# Side-chain swaps in a minibinder against YtcD

The surface covered by the binder on YtcD, a putative bacterial HTH-type transcriptional regulator, comprises two helical stretches and a glycine-containing loop. It presents aromatic and aliphatic side chains alongside polar and charged ones.

Target sequence: MRKQYTAITAATDAENALKLIEGRWKLLILFNLFGGQVKRFSELERHIPGISQKMLIQQLRQLEIDGLVKRIVHHQVPPKVEYCMTDWGQSLCPALDALLKWFELREELASKDISPMNHQS

Starting binder, 64 residues: SSSLILGNHAILVVASMYREAKRSGESDARLREIRAAAERIARLYRGREREELRELFRREIAKA

The two are predicted to dock like this:
Amino acid sequence: MRKQYTAITAATDAENALKLIEGRWKLLILFNLFGGQVKRFSELERHIPGISQKMLIQQLRQLEIDGLVKRIVHHQVPPKVEYCMTDWGQSLCPALDALLKWFELREELASKDISPMNHQS
Amino acid sequence: SSSLILGNHAILVVASMYREAKRSGESDARLREIRAAAERIARLYRGREREELRELFRREIAKA
Repeated sequence: MRKQYTAITAATDAENALKLIEGRWKLLILFNLFGGQVKRFSELERHIPGISQKMLIQQLRQLEIDGLVKRIVHHQVPPKVEYCMTDWGQSLCPALDALLKWFELREELASKDISPMNHQS
Repeated sequence: SSSLILGNHAILVVASMYREAKRSGESDARLREIRAAAERIARLYRGREREELRELFRREIAKA
């Protein structure tokens, strides 16, 4: 069922949704987990050049608190800790694809309209 | 085309998992789980986009 929005509630929810993935590192972490990937901390660190261990810890904790990523502790000796997307986190793929389509449209529109503020078109 | 960048990425990852599982001789049950994972990703999309992701997966796992 479709949620009913006012302009104010839509703007608020859009802002809150964007905050969940904002910043330098969150999307890179999610990209490394999309597709049902399950990774240890060291694997994520290796695949995200430039991230410090402290920053990766902080980002993973926030993604877990926000419900996008889950931390899996295997009860074995020694314990194994892994990270993966939640189902809700995985459902970001089509939303992000739509965002990328929108971003690409800016370049397409620029090539078709030299002056979008021009009333002569 | 490349309009499903993240969807294609996710499907390619799952297809790679399938090919590796098959090469390693993993069980049919495991192979079915991986196919189901690809279907779950495709079903996040609708209409033609869903079918494009299904086609991409089928092509990628046929590469043996």

The binder's first helix ran from target D97 past F31 to the loop at G35 to Q37, while its second helix and the following loop lay against target Q90 to D97. All structures and binding changes were computed by a prediction model, and none was measured experimentally. Each step was made on, and compared with, the running best.

## 1. L4->K

The swap L4->K was predicted to be neutral and was not kept. Leucine and lysine both only grazed target D97, so the added positive charge found no salt bridge from this position in the binder's N-terminal loop.

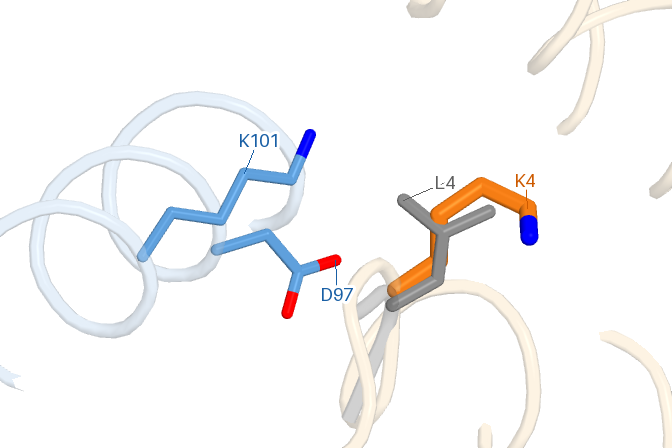
L4->K near target D97 and K101, with the old side chain gray, the new one orange and target residues blue. Throughout, dashed lines are the polar contacts of just the one model drawn; only those that persist from model to model count as bonds in the text.

## 2. H9->A and E49->D

With H9->A and E49->D, the design was predicted to bind worse. In helix 1, alanine lost the histidine's packing against target F31, although binder L6 gained contact with target F34. In helix 3, the shorter aspartate kept the salt bridge to target K101. The lost packing was a plausible cause, but neither swap was tested alone.

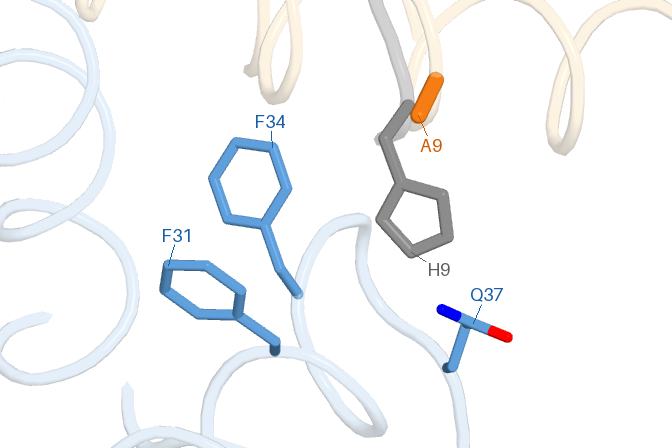
H9->A with target F31, F34 and Q37.

## 3. A10->V and Y45->H

Predicted affinity decreased with A10->V and Y45->H, and the model could not place the binder reliably. A10, in helix 1, had lightly brushed target G35 and Q90. Y45, in the loop after helix 2, had packed against target C93, P94 and D97 and hydrogen-bonded to D97 and the C93 backbone. Either crowding by valine or the shorter reach of histidine could have been responsible.

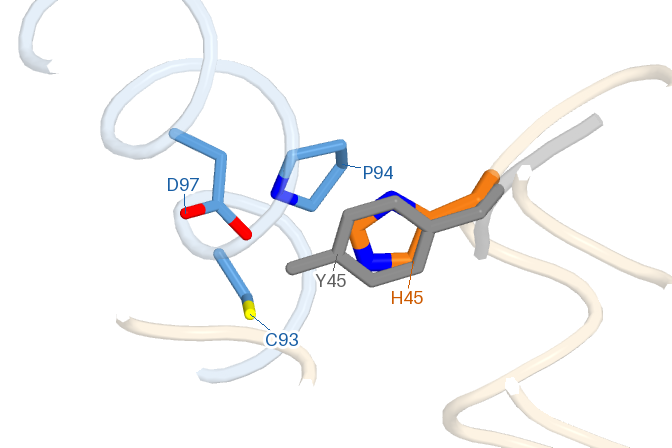
Y45->H with target C93, P94 and D97.

## 4. Y45->F

Y45->F gave a poorer predicted binder, with no dependable binding mode. Phenylalanine retains the ring and lacks only the hydroxyl, suggesting that tyrosine's hydrogen bonding mattered in addition to its packing.

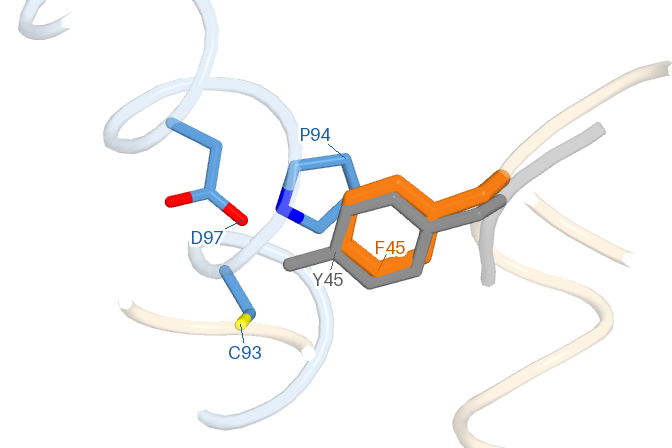
Y45->F beside target C93, P94 and D97.

## 5. I5->V

I5->V was predicted to be beneficial and became part of the running best. At the start of helix 1, valine preserved both the backbone hydrogen bond to target D97 and the packing against target L100, while binder L6 gained contact with target F34. The smaller side chain may have let the helix settle differently, although the same F34 contact had accompanied a loss in step 2.

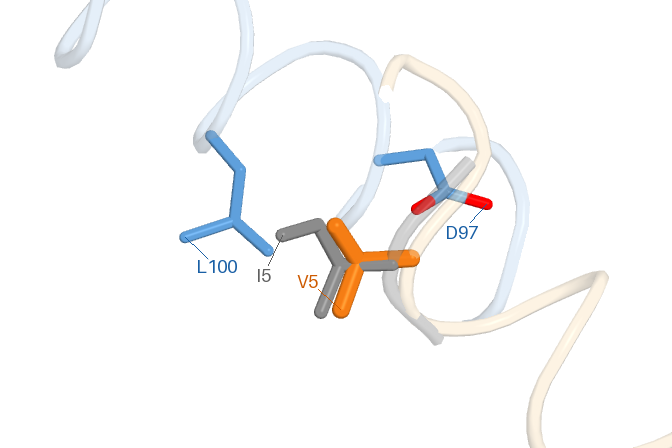
I5->V with target D97 and L100.

## 6. Y45->I

The swap Y45->I was predicted to destabilize the complex severely, and the binder's placement became uncertain. Isoleucine has neither a flat ring to lay against target P94 nor a hydroxyl for D97, so hydrophobicity alone appeared insufficient here.

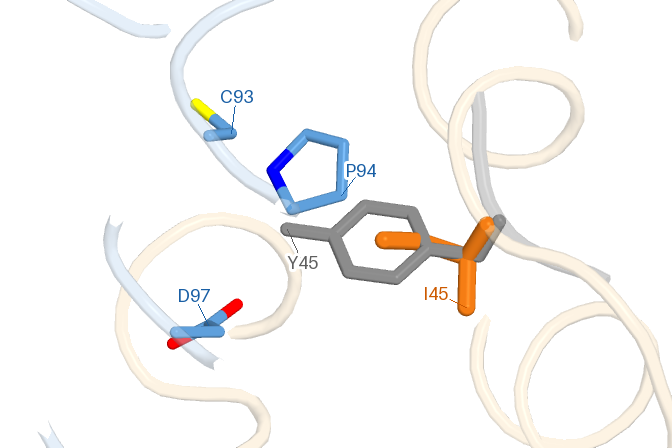
Y45->I, laid onto the earlier design's pose, with target C93, P94 and D97.

## 7. S3->W and V14->L

The variant carrying S3->W and V14->L was predicted to bind worse. Tryptophan in the N-terminal loop packed against target K101, which serine had only skimmed, and leucine in helix 1 kept valine's contact with target G35. However, binder H9 lost a hydrogen bond to the target F31 backbone, and binder M17 lost contact with target Q37. Added bulk at either position may have shifted the helix.

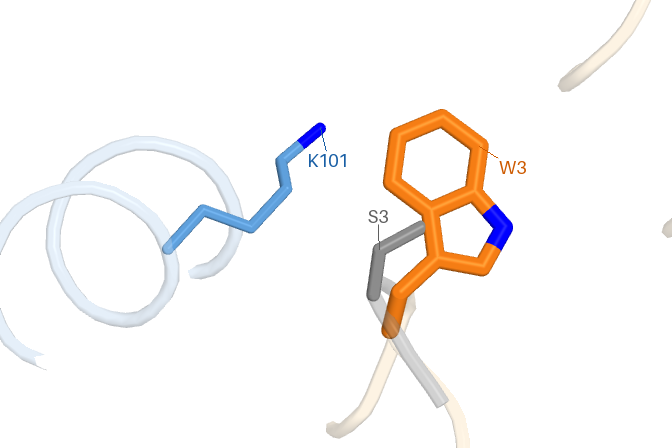
S3->W beside target K101.

## 8. I41->E and L44->E

Predicted affinity decreased sharply with I41->E and L44->E, and no reliable complex emerged. Both helix 2 residues had rested against target Q90, with L44 also covering S91 and P94. Burying carboxylates on this uncharged patch was probably costly, though the share of each swap remained unknown.

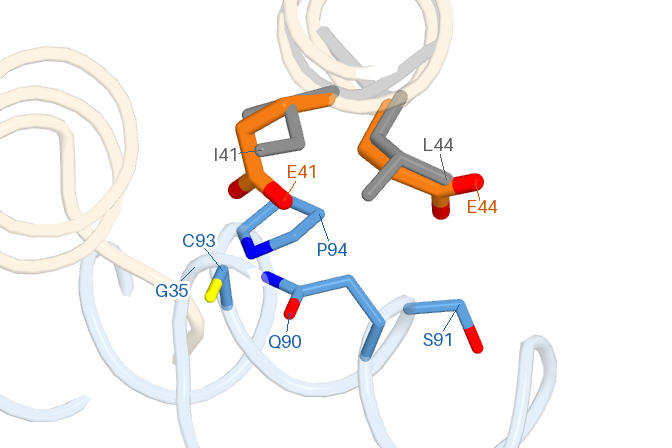
I41->E and L44->E, laid onto the earlier design's pose, with target G35, Q90, S91, C93 and P94.

## 9. L6->I

L6->I gave a better predicted binder and was carried forward. This helix 1 leucine had occupied a hydrophobic patch formed by target F31, F34, C93, L96 and L100. Isoleucine kept those contacts and the backbone hydrogen bond to target D97, and also packed against D97. Because the two side chains are isomers, the gain presumably came from shape.

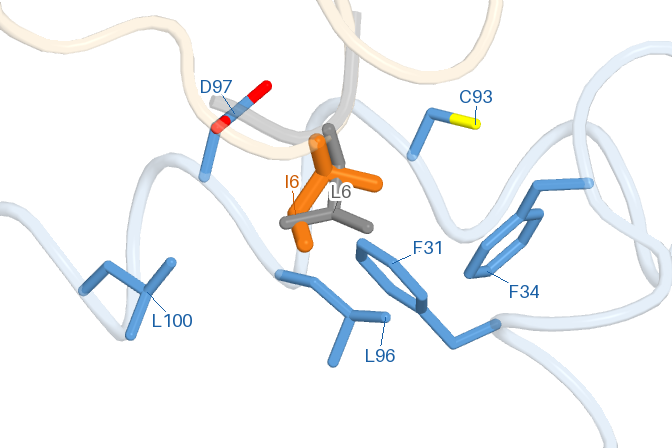
L6->I among target F31, F34, C93, L96, D97 and L100.

## 10. H9->V and V13->H

Together, H9->V and V13->H left predicted affinity essentially unchanged and were not retained. V9 gave up histidine's hydrogen bond and most of its packing with target F31. A turn along the helix, H13 still packed against target G35 and Q37 and added a hydrogen bond to the F34 backbone, while binder M17 lost contact with Q37. Gains and losses may have cancelled.

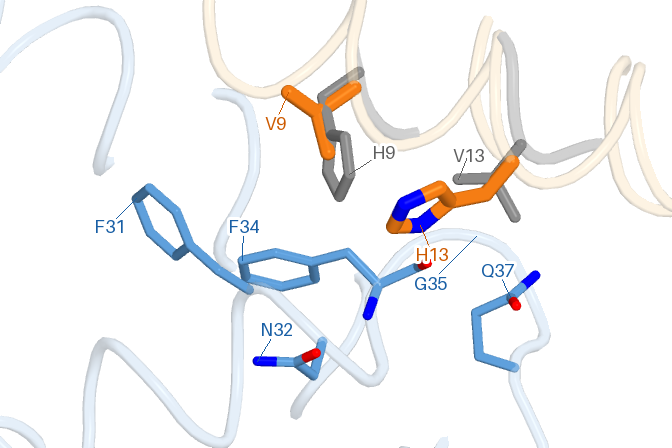
H9->V and V13->H with target F31, N32, F34, G35 and Q37.

## 11. Y45->W

Y45->W was predicted to be strongly deleterious. Tryptophan still packed against target C93 and P94, but lost all contact with D97 and the hydrogen bond to the C93 backbone. As in step 4, an aromatic ring did not seem to be enough without tyrosine's hydroxyl.

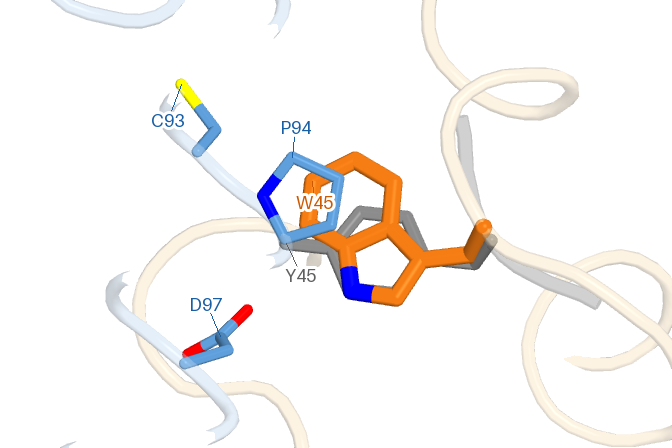
Y45->W against target C93, P94 and D97.

## 12. G7->A

G7->A was predicted to destabilize the complex. The backbone hydrogen bond from this helix 1 position to target D97 persisted, but binder M17 lost contact with target Q37. The contacts did not clearly explain the result; a methyl group may fit poorly where the backbone approaches D97 so closely.

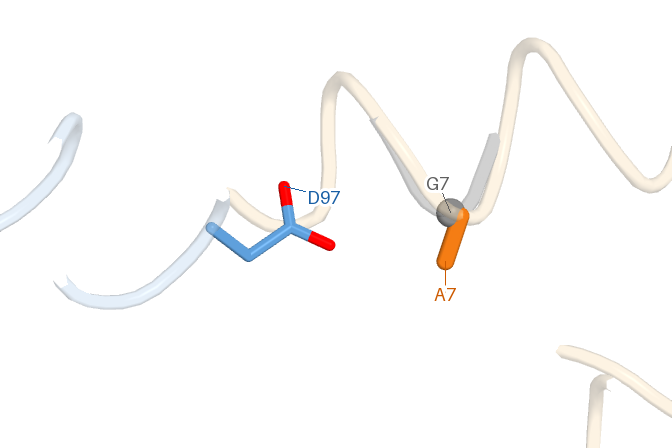
G7->A next to target D97.

## 13. A10->S and V13->A

Predicted affinity increased with A10->S and V13->A, and both entered the running best. Where alanine had made only glancing contacts, S10 formed a hydrogen bond to target Q90. A13 maintained packing against target G35 and Q37 with less bulk. The new bond may have helped, but the swaps were not separated. Binder M17 again lost contact with Q37, which was therefore apparently dispensable.

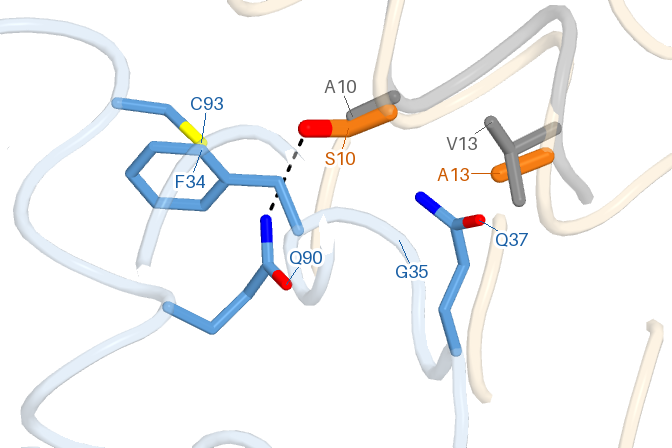
A10->S and V13->A with target F34, G35, Q37, Q90 and C93.

## 14. I6->F and A13->S

The pair I6->F and A13->S was predicted to stabilize the complex and was adopted. F6 touched the same target residues as isoleucine, possibly filling the patch beside F31 and F34 more completely. S13 kept its packing and added a hydrogen bond to the backbone of target G35, a natural partner for a small polar side chain. Either swap, or both, could have produced the gain.

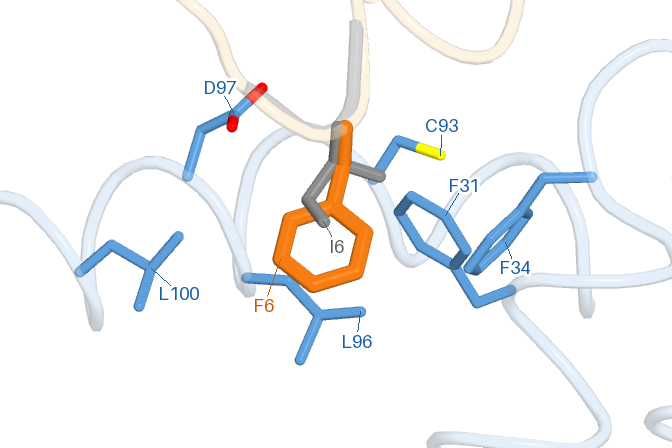
I6->F among target F31, F34, C93, L96, D97 and L100.

## 15. H9->M and Y45->Q

With H9->M and Y45->Q, the design was predicted to bind far worse and could not be positioned with confidence. Methionine cannot donate histidine's hydrogen bond to the target F31 backbone, and glutamine lacks the ring that had covered target C93 and P94. Earlier results pointed toward position 45, without excluding a cost at position 9.

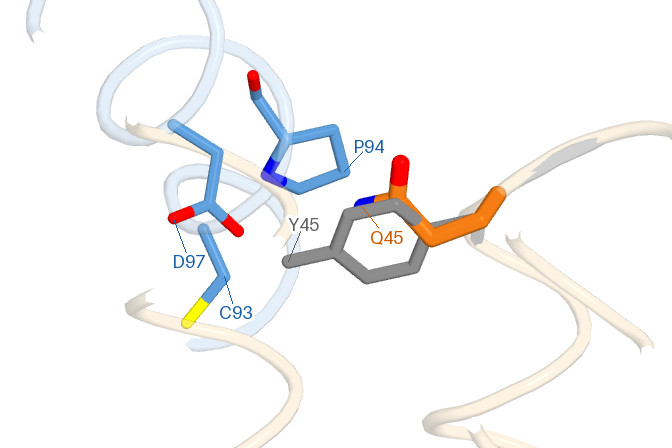
Y45->Q, laid onto the earlier design's pose, with target C93, P94 and D97.

## 16. L4->F

L4->F produced a poorer predicted binder. In the running best, L4 had come to pack against target D97, whereas phenylalanine lay against target K101 instead. The new contact apparently did not make up for the old one.

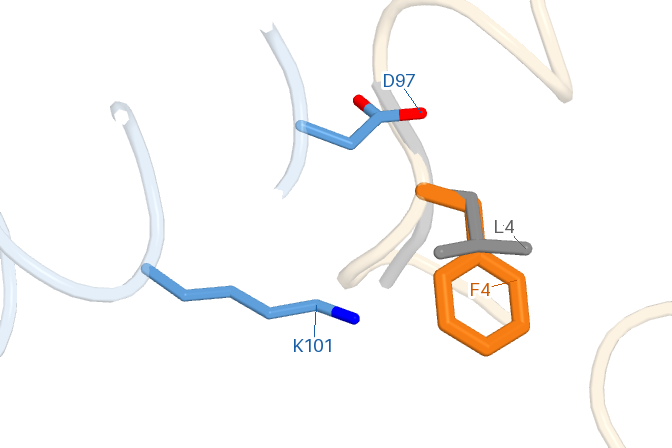
L4->F with target D97 and K101.

## 17. S10->E

Predicted affinity decreased steeply with S10->E. Glutamate still hydrogen-bonded to target Q90 and added packing against F34, G35 and C93. Binder I41 lost contact with Q90, and binder S13 exchanged packing with target Q37 for a hydrogen bond. The added contacts probably reflected a long, charged side chain wedged into a space suited to a small one.

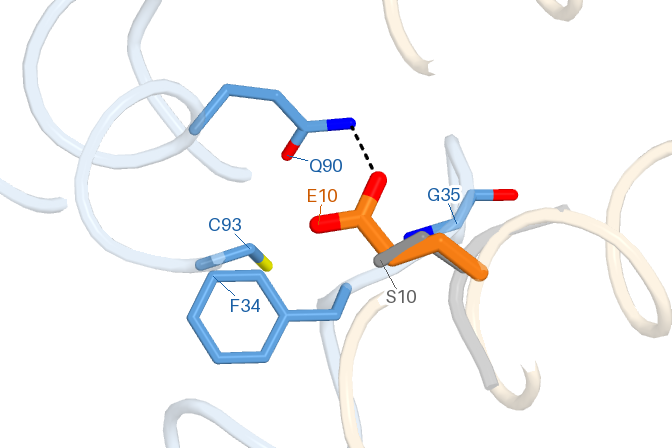
S10->E with target F34, G35, Q90 and C93.

## 18. S2->Q

S2->Q was predicted to be neutral, leaving the running best unchanged. Neither residue made a persistent contact with the target from this position near the binder's N-terminus.

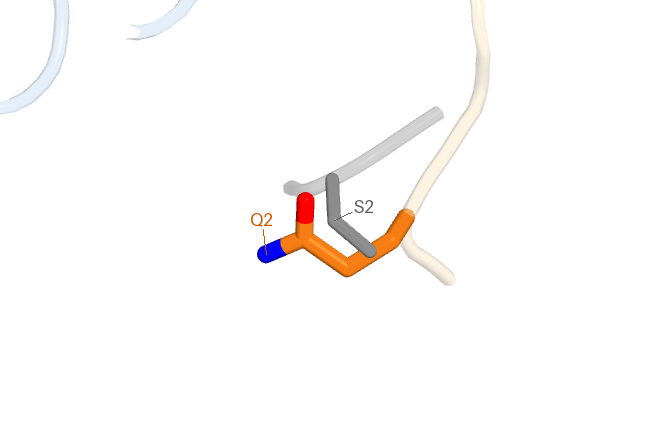
S2->Q, with no target residue close enough to be drawn.

## 19. L4->Y and Y45->Q

Combining L4->Y with Y45->Q was predicted to be highly deleterious, and the binding mode was left unresolved. Both original residues had packed against target D97, and Y45 had also hydrogen-bonded to it. The result echoed step 15, which shared Y45->Q, although an aromatic residue at position 4 had also been unfavorable in step 16.

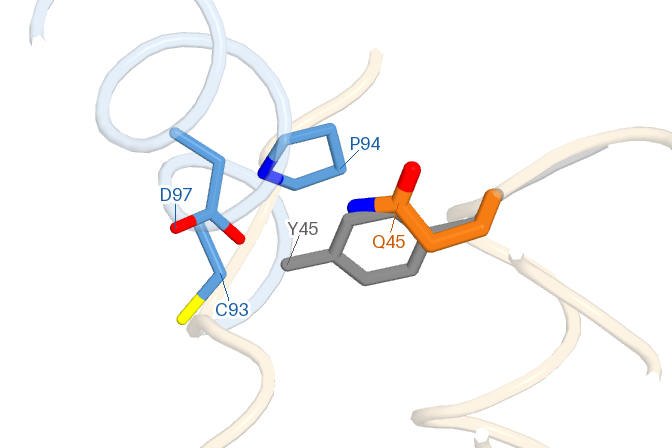
Y45->Q, laid onto the earlier design's pose, beside target C93, P94 and D97.

## The resulting design and the target's preferences

The best design overall came from step 14 and differed from the start by I5->V, L6->F, A10->S and V13->S. It was predicted to bind far better than the starting design, with a confidently modelled interface.

Final sequence: SSSLVFGNHSILSVASMYREAKRSGESDARLREIRAAAERIARLYRGREREELRELFRREIAKA

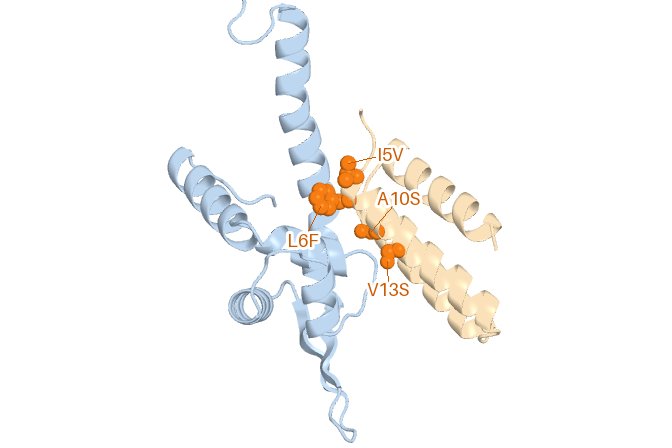
The whole final complex, with the target pale blue, the binder pale orange and side chains that differ from the start as orange spheres.

The predictions favored a binder whose first helix began against target D97, with backbone hydrogen bonds from positions 5 to 7, valine at 5 and glycine at 7. Position 6 suited a substantial hydrophobic side chain, phenylalanine in the best design, on the patch around target F31, F34, L96 and L100. Small polar residues at 10 and 13 reached target Q90 and the G35 backbone, while binder H9 engaged target F31.

Beyond that helix, the predictions favored tyrosine at 45, with its ring against target C93 and P94 and its hydroxyl toward D97; every variant that replaced it fared worse. Hydrophobic binder I41 and L44 covered the area around target Q90, and an acidic residue at 49 paired with target K101. The changes to avoid, by these predictions, were replacing Y45, placing glutamate at 10 or at 41 and 44 together, enlarging G7, and putting phenylalanine at 4.